User: The target is the pEK499-p136 HEPN domain-containing protein from an unclassified Pseudoalteromonas.

Target sequence: MHLGKLYSRFECRYRSYKSRIYQIQQIPSSEQWKFNYCSEVLISDIWQSWSAFSRELIFSSCRGTVARNGDFIQERTTTIGNCWKRLGYESSRFLRNNNLSDTGHNSFLIRKEPTWGDIENVPVIVDGLSPNNKSNLISSFGSFSQLKDLQLVRNACAHKNVETISDLYDLAGRYSFVKITTPTDLAWSHKKGTTELAIDIWLEEMLTIANLTTEKR

Starting minibinder: QEELSDEEILMFRRFAKAFLLSFFFGLDFEDLVKELFGADDDDDEEELEEEIERFREYLEEQGIDLNSDDEEETIRKLFDLIRYLEDEFREN

Structure prediction before any mutation:
């Protein structure tokens, strides 16, 4: 995919999420159940859109593409190929520091792909895959850490167990909210020392990474 | 539950989330899906409409009716569907 199309697609989703945030904030306090359901669904969808952006960025970079400034990103050199099964297989293996086989991708399933939204995974995967824009991808993803907070909130929403909830309490020191009653409470809190909502900070980080990674080789 | 491909699971869980949000806010579901995917490819809008129709058929198979008067049951069924589709894709 051309990186201009990839960026424009993600920017469109970003604007839609800003609209949904506004709508959720208009839910009356008497409808807390609705607020909680909408918040959980929004967080889940934001996470999925971010994961899809990251995956497509890495795959397009490996297969050859053009950045928004016109830079040509050449297809990475390989003897096996750059189909999605091969790229997903190699990404999963590099993340676990496992050896590659020439045929190991033949039965590889999408559900075995790495967590693409995890900003700590991407530098490891990109280093292994070695796309021709590798340095820009690693530096761009490596410059931000706050999306780990979103990942913990999303995991607590999805799994709702003692371990995932406990992980959220570790974040309470970074945000100015009082208590976690539901996992999404952290998303609607302010980052300490600011007037910005956590969810807005996370979306701005995503858009900033999307801009940096798609602008140039 | 009917067996879905990995691609269908990924697509349908995104549609199910958009559907629930459209239901809560009185938005047109297809308009919200197009908004969330509208910059993906304008040439593929016909393909997106076909995928939405397949998703509507899937909702019917799951017993989820957009025109139901029972809002709470509809919301609960949508949440159960989202969780089912997400459980099919356990993150490593």
């Amino acid at each position: 995919m051309h990186l201009g199309k990839l960026y424009s697609r993600f920017e469109c989703r970003y604007r839609s999420y800003k609209s949904r945030i506004y709508q959720i904030q208009q839910i009356p306090s008497s409808e807390q159940w609705k607020f909680n359901y909408c918040s959980e669904v929004l967080i889940s969808d934001i996470w999925q859109s971010w994961s899809a952006f990251s995956r497509e960025l890495i795959f397009s970079s490996c297969r050859g593409t053009v950045a928004r400034n016109g830079d040509f990103i050449q297809e990475r050199t390989t003897t096996i190929g750059n189909c999605w099964k091969r790229l997903g297989y190699e990404s999963s293996r590099f993340l676990r520091n496992n050896n590659l086989s020439d045929t190991g991708h033949n039965s590889f399933l999408i559900r075995k792909e790495p967590t693409w939204g995890d900003i700590e995974n991407v530098p490891v995967i990109v280093d292994g895959l070695s796309p021709n824009n590798k340095s820009n991808l690693i530096s761009s993803f490596g410059s931000f850490s706050q999306l780990k907070d979103l990942q913990l909130v999303r995991n607590a929403c999805a799994h709702k167990n003692v371990e995932t909830i406990s992980d959220l309490y570790d974040l309470a020191g970074r945000y100015s909210f009082v208590k976690i009653t539901t996992p999404t409470d952290l998303a609607w809190s302010h980052k300490k020392g600011t007037t910005e909502l956590a969810i807005d900070i996370w979306l701005e980080e995503m858009l900033t990474i999307a801009n940096l990674t798609t602008e140039k080789r | 539950q009917e067996e879905l491909s990995d691609e269908e699971i990924l697509m349908f869980r995104r549609f199910a989330k958009a559907f629930l949000l459209s239901f809560f806010f009185g938005l047109d579901f297809e308009d919200l899906v197009k908004e969330l995917f509208g910059a993906d490819d304008d040439d593929d809008e016909e393909e997106l409409e076909e995928e939405i129709e397949r998703f509507r058929e899937y909702l019917e198979e799951q017993g989820i009716d957009l025109n139901s008067d029972d809002e709470e049951e509809t919301i609960r069924k949508l949440f159960d569907l989202i969780r089912y589709l997400e459980d099919e894709f356990r993150e490593n």

Reply: Every structure here, and every gain, loss or tie, is a computational estimate rather than a measurement.

User: Weaker or stronger: the binder with L20M and F25L?

Reply: Weaker, by prediction. Both changes sit in the binder's first helix. Met20 keeps leucine's contact with target Val41 and adds Tyr37. Phe25 lies against target Gln23, Ile24, Ile27 and Cys38, while Leu25 no longer reaches Ile27 or Cys38. The smaller side chain probably underfills this largely nonpolar patch, though salt bridges to target Lys5 and Glu40 also disappear.

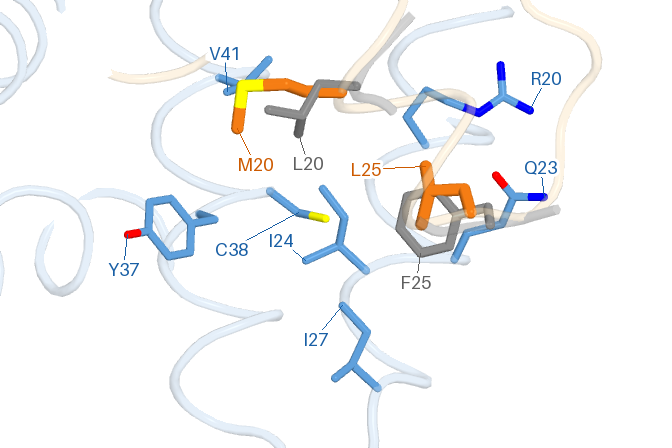
F25L and L20M near target Ile24, Ile27, Cys38 and Val41, with old side chains gray, new ones orange and target residues blue. Throughout, dashed lines are the polar contacts of just the one model drawn; a bond that most other predictions lack is treated as absent in the text.

User: Quick sanity check on R14K with L21A: gain, loss, or wash?

Reply: A large predicted loss. In the first helix, Lys14 still meets target Gln48 and avoids arginine's close approach to the like-charged target Arg13. Leu21, however, rests on target Cys38 and Val41, and alanine only grazes that area. Lost hydrophobic packing is the likelier cause.

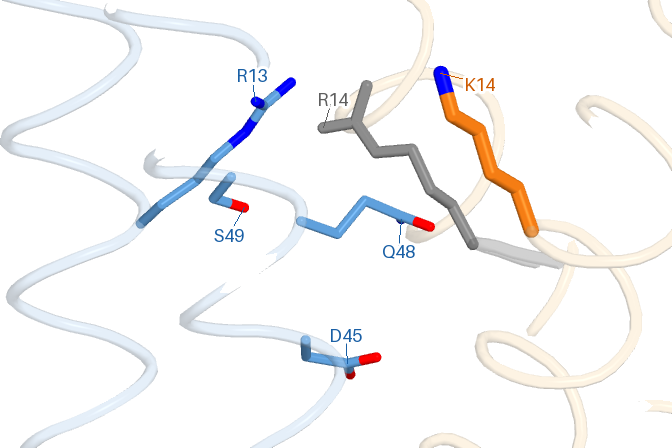
R14K beside target Arg13, Asp45 and Gln48.

User: True or false: the R14H, R83K variant would outperform the running best in binding the target.

Reply: True, it is predicted to outperform it, and both changes carry forward. His14 drops the like-charge pairing with target Arg13, hydrogen-bonds to Asp45 and lies against Gln48 and Ser49. In the binder's fourth helix, Lys83 keeps the salt bridge to target Glu40 and adds a hydrogen bond to the Cys157 backbone, though it stays near the positive Lys160. Either change could be responsible.

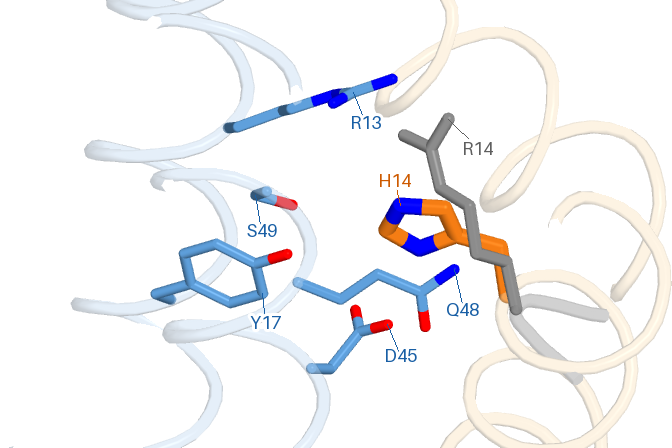
R14H among target Arg13, Asp45, Gln48 and Ser49.

User: What's the binding outcome of D6E with H14T?

Reply: A predicted reduction. Asp6, early in the first helix, forms a salt bridge and a backbone hydrogen bond with target Arg111, and the longer glutamate only contacts Ile110. Thr14 hydrogen-bonds to target Gln48 but gives up Asp45 and Ser49, perhaps being too short to span them.

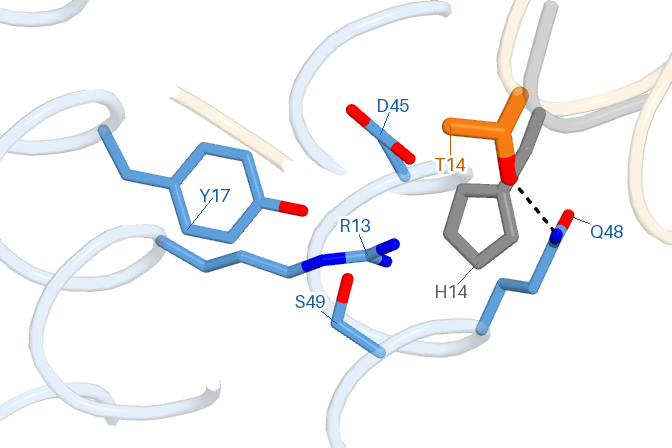
H14T near target Asp45, Gln48 and Ser49.

User: Would E7F and K17I leave the binder binding the target any differently from the running best?

Reply: Yes, far more weakly in the prediction. Both are first-helix positions. Glu7 touches target Ile110, whereas Phe7 finds no lasting partner. Lys17 runs along target Val41, Ser44 and Asp45 and hydrogen-bonds to Ser44 and Gln48. Isoleucine keeps some packing but has no polar tip for those bonds, which plausibly explains much of the drop.

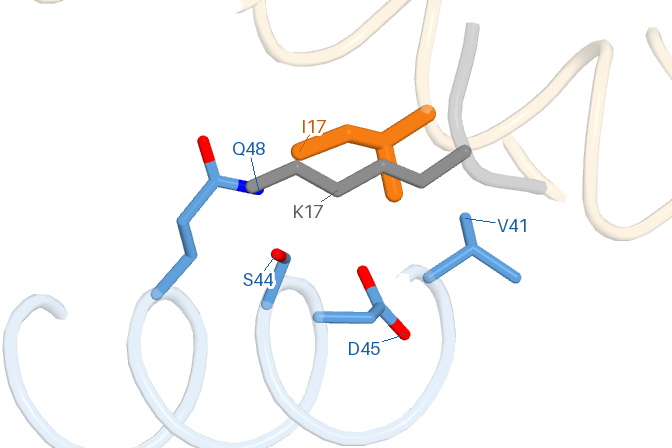
K17I against target Val41, Ser44, Asp45 and Gln48.

User: Weaker or stronger: the candidate with L10Y and F25Q?

Reply: Predicted to be much weaker, with no reliable binding arrangement from which to read new contacts. Leu10, in the first helix, hydrogen-bonds to target Gln48 through its backbone. Polar glutamine seems a poor substitute for Phe25 against target Ile24 and Ile27, but the bulky tyrosine may also contribute.

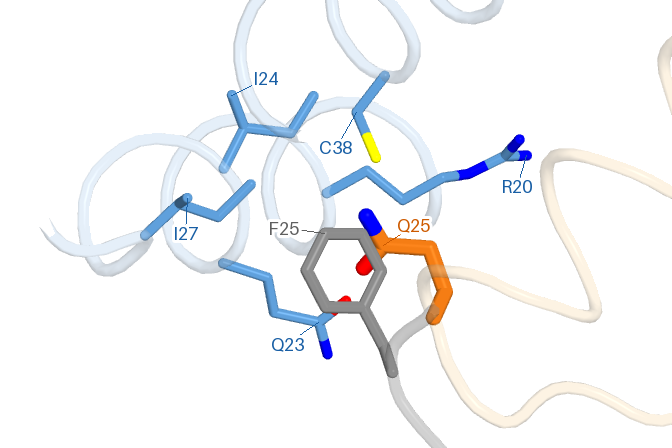
F25Q with target Gln23, Ile24, Ile27 and Cys38.

User: Gain, loss, or wash for H14W with N92Q?

Reply: A predicted wash, so neither is kept here. Trp14 preserves histidine's bond to target Asp45 and its contacts with Gln48 and Ser49, and extends to Arg13 and Ala52. The site apparently accepts a larger ring with an NH donor. At the binder's C-terminus, Gln92 makes the same backbone hydrogen bond to target Thr115 as asparagine.

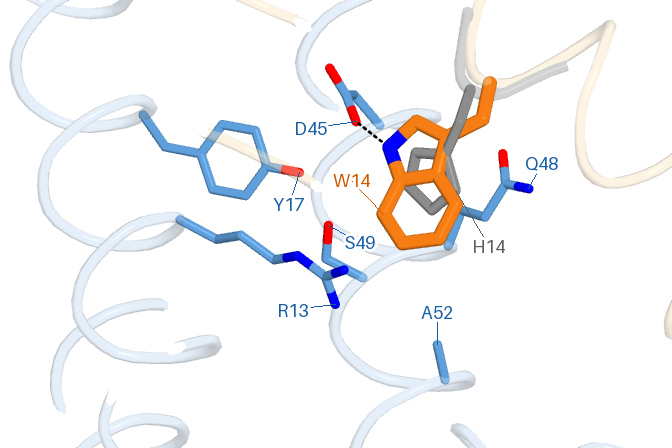
H14W among target Arg13, Asp45, Gln48, Ser49 and Ala52.

User: True or false: a variant with F79Y, D80F and N92Q would outperform the running best.

Reply: True, according to the prediction, and it becomes the running best. In the fourth helix, Phe79 contacts target Tyr37, Glu40 and Val41. Tyrosine gives up Val41 but hydrogen-bonds to Glu40 and Lys160, charged neighbours that suit its hydroxyl. Binder position 80 has no lasting target contact before or after, and Gln92 keeps its backbone bond. Tyr79 is the most visible explanation, though it is not tested alone.

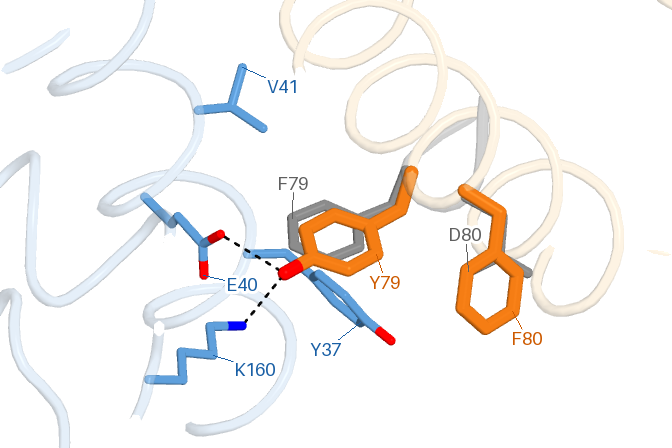
F79Y and D80F with target Tyr37, Glu40, Val41 and Lys160.

User: What do L32M and E35D do to binding?

Reply: They reduce it, by prediction. Both lie in the second helix, where leucine and methionine at 32 alike only brush target Ser16 and Arg20. Glu35 hydrogen-bonds to target Ser16 and forms a salt bridge with Arg20. Aspartate has the same charge but makes neither interaction, suggesting that reach matters.

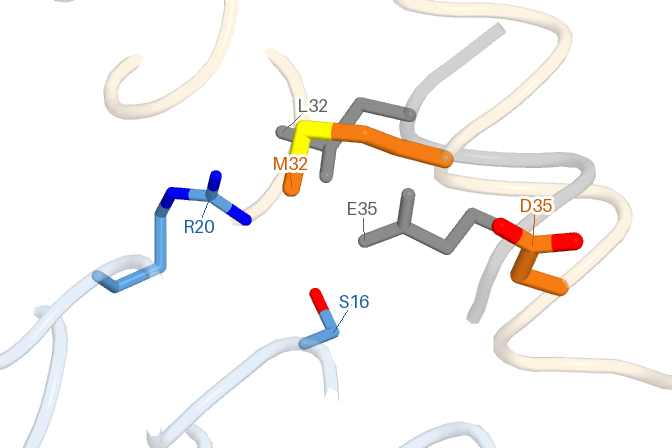
E35D and L32M beside target Ser16 and Arg20.

User: Would L21V, E35L and K83F together make any difference to binding?

Reply: Yes, it is predicted to be far weaker. Val21 touches target Arg20 in place of Cys38 and Val41. Leu35 cannot form glutamate's bonds to target Ser16 and Arg20. Phe83 meets target Ala158 but forfeits the Glu40 salt bridge and Cys157 hydrogen bond. Each change could contribute.

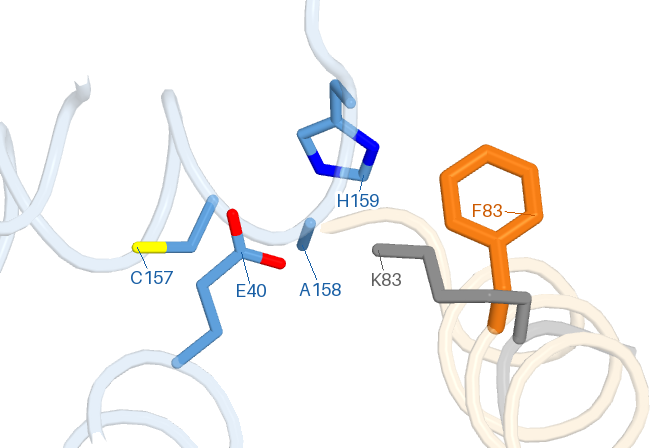
K83F near target Glu40, Cys157 and Ala158.

User: Weaker or stronger with D6A and H14R?

Reply: Much weaker, as modelled. Ala6 loses aspartate's hold on target Ile110 and Arg111. Arg14 gains a salt bridge to target Asp45 and a hydrogen bond to Ser49, but again puts positive charge beside target Arg13. That repulsion and the lost contacts may both count.

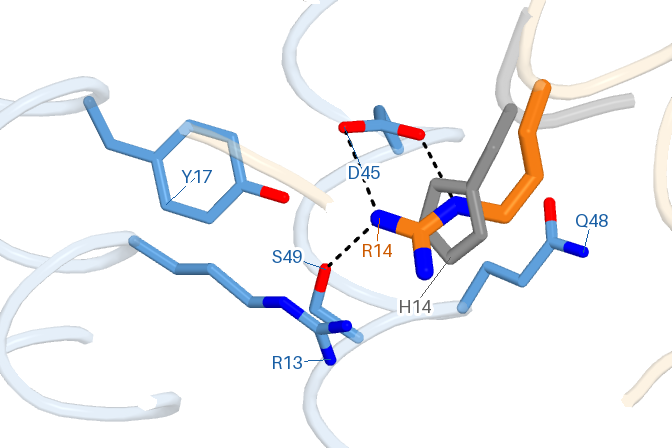
H14R among target Arg13, Asp45, Gln48 and Ser49.

User: Quick check on F25K with D40Q: gain, loss, or wash?

Reply: A large predicted loss, and the binder finds no dependable placement. Lysine would bring a charge to Phe25's largely nonpolar patch, while glutamine removes the charge with which Asp40, in a binder loop, pairs with target Lys5. Both explanations are inferred from the earlier structure.

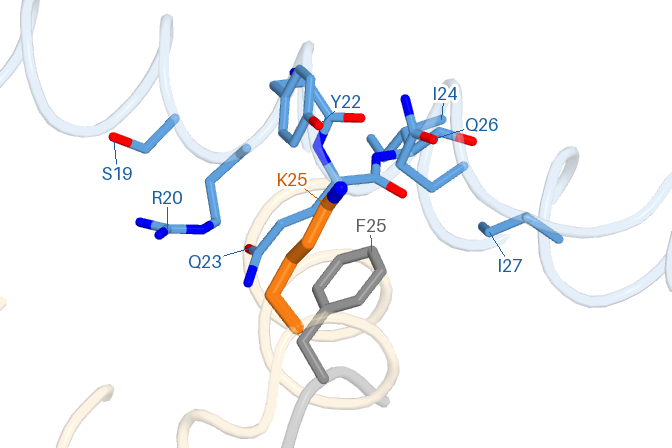
F25K laid onto the earlier design's pose, near target Arg20, Gln23, Ile24 and Ile27.

User: True or false: F25M with L36H would beat the running best.

Reply: False, it is predicted to underperform. Met25 contacts target Arg20 and Gln23 but leaves Ile24, Ile27 and Cys38. In the second helix, His36 keeps leucine's contacts with target Arg13 and Tyr17 and adds a hydrogen bond to Ser16. Losing the ring at 25 thus looks the likelier cause: even a flexible hydrophobic chain does not cover the same surface.

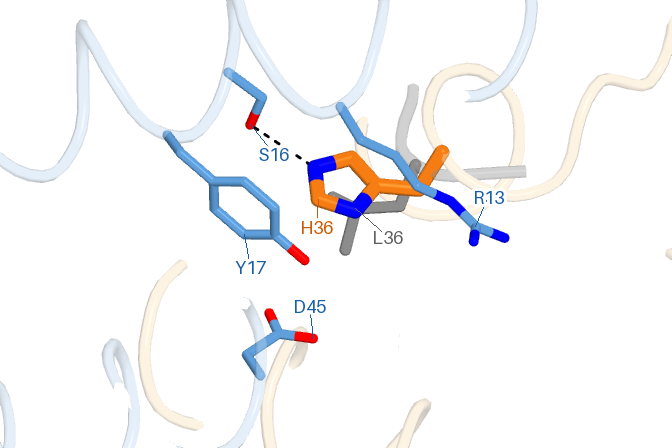
L36H beside target Arg13, Ser16 and Tyr17.

User: What's the binding outcome of L21F with E88Q?

Reply: No meaningful predicted shift, so the running best stays. Phe21 keeps target Cys38 and Val41, unlike alanine or valine, and adds Arg20 and Leu42. Gln88, in the fourth helix, loses the backbone hydrogen bond to target Arg111. The changes may offset each other, or both may matter little.

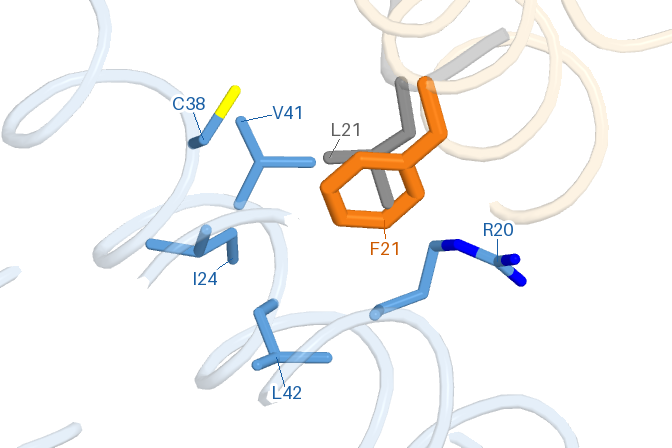
L21F against target Arg20, Cys38, Val41 and Leu42.

User: Would R13Q and F24A leave the binder binding any differently?

Reply: Yes, more strongly by prediction, and both first-helix changes carry forward. Binder Arg13 merely rests against target Gln48, whereas Gln13 hydrogen-bonds to it. Ala24 keeps the backbone bond to target Lys34 but sheds phenylalanine's packing with Trp33, Lys34, Tyr37 and Cys38, while binder Glu71 now touches Trp33. The new hydrogen bond may help, but the contacts do not clearly explain why losing the ring is tolerated.

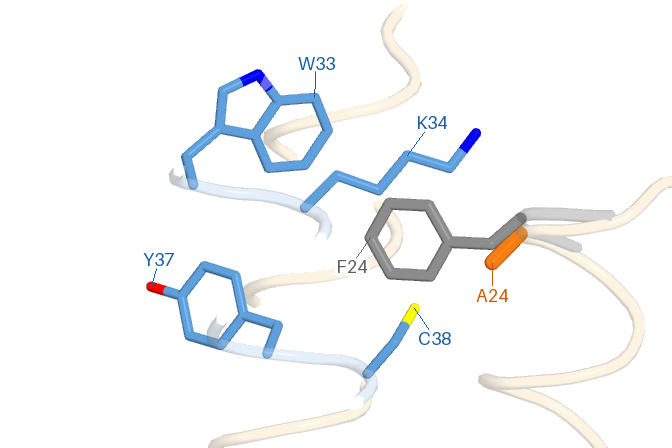
F24A near target Trp33, Lys34, Tyr37 and Cys38.

User: Weaker or stronger: the binder with D6P and R76E?

Reply: Neither, in the prediction, so they are not kept. Pro6 retains target Ile110 but loses Arg111. In the fourth helix, Glu76 touches target Tyr37 as arginine does and adds a hydrogen bond to it. Either that compensates, or Asp6's bonds to Arg111 matter less than the earlier candidates suggest.

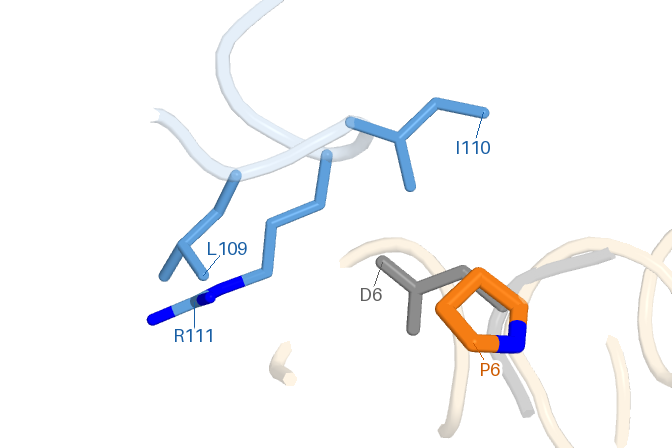
D6P beside target Ile110 and Arg111.

User: Which design is best overall?

Reply: The one carrying R13Q, R14H, F24A, F79Y, D80F, R83K and N92Q. It is predicted to bind far better than the start, with a confidently modelled interface.

Its sequence is: QEELSDEEILMFQHFAKAFLLSFAFGLDFEDLVKELFGADDDDDEEELEEEIERFREYLEEQGIDLNSDDEEETIRKLYFLIKYLEDEFREQ

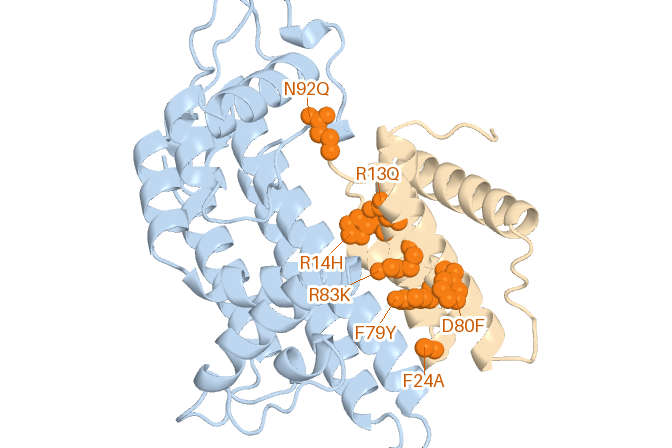
The whole final complex, with the target pale blue, the binder pale orange and side chains that differ from the start as orange spheres.

User: What does this target want from a binder?

Reply: Changes always come in groups, so single-position lessons are inferences. The predictions favor a hydrophobic centre on the binder's first helix: phenylalanine at 25 against target Ile24, Ile27 and Cys38, and leucine or phenylalanine at 21 over Cys38 and Val41. Position 24 can be small.

Around that centre they favor polar side chains with the right reach. Binder Gln13, Lys17 and a histidine or tryptophan at 14 serve target Ser44, Asp45 and Gln48. Binder Glu35 spans target Ser16 and Arg20, and binder Tyr79 and Lys83 engage target Glu40. Aspartate at 6 suits target Arg111, though it appears replaceable.

The predictions argue against shrinking position 21, replacing the ring at 25, shortening Glu35, putting nonpolar residues at 17, 35 or 83, and placing arginine at 14 beside the target's Arg13.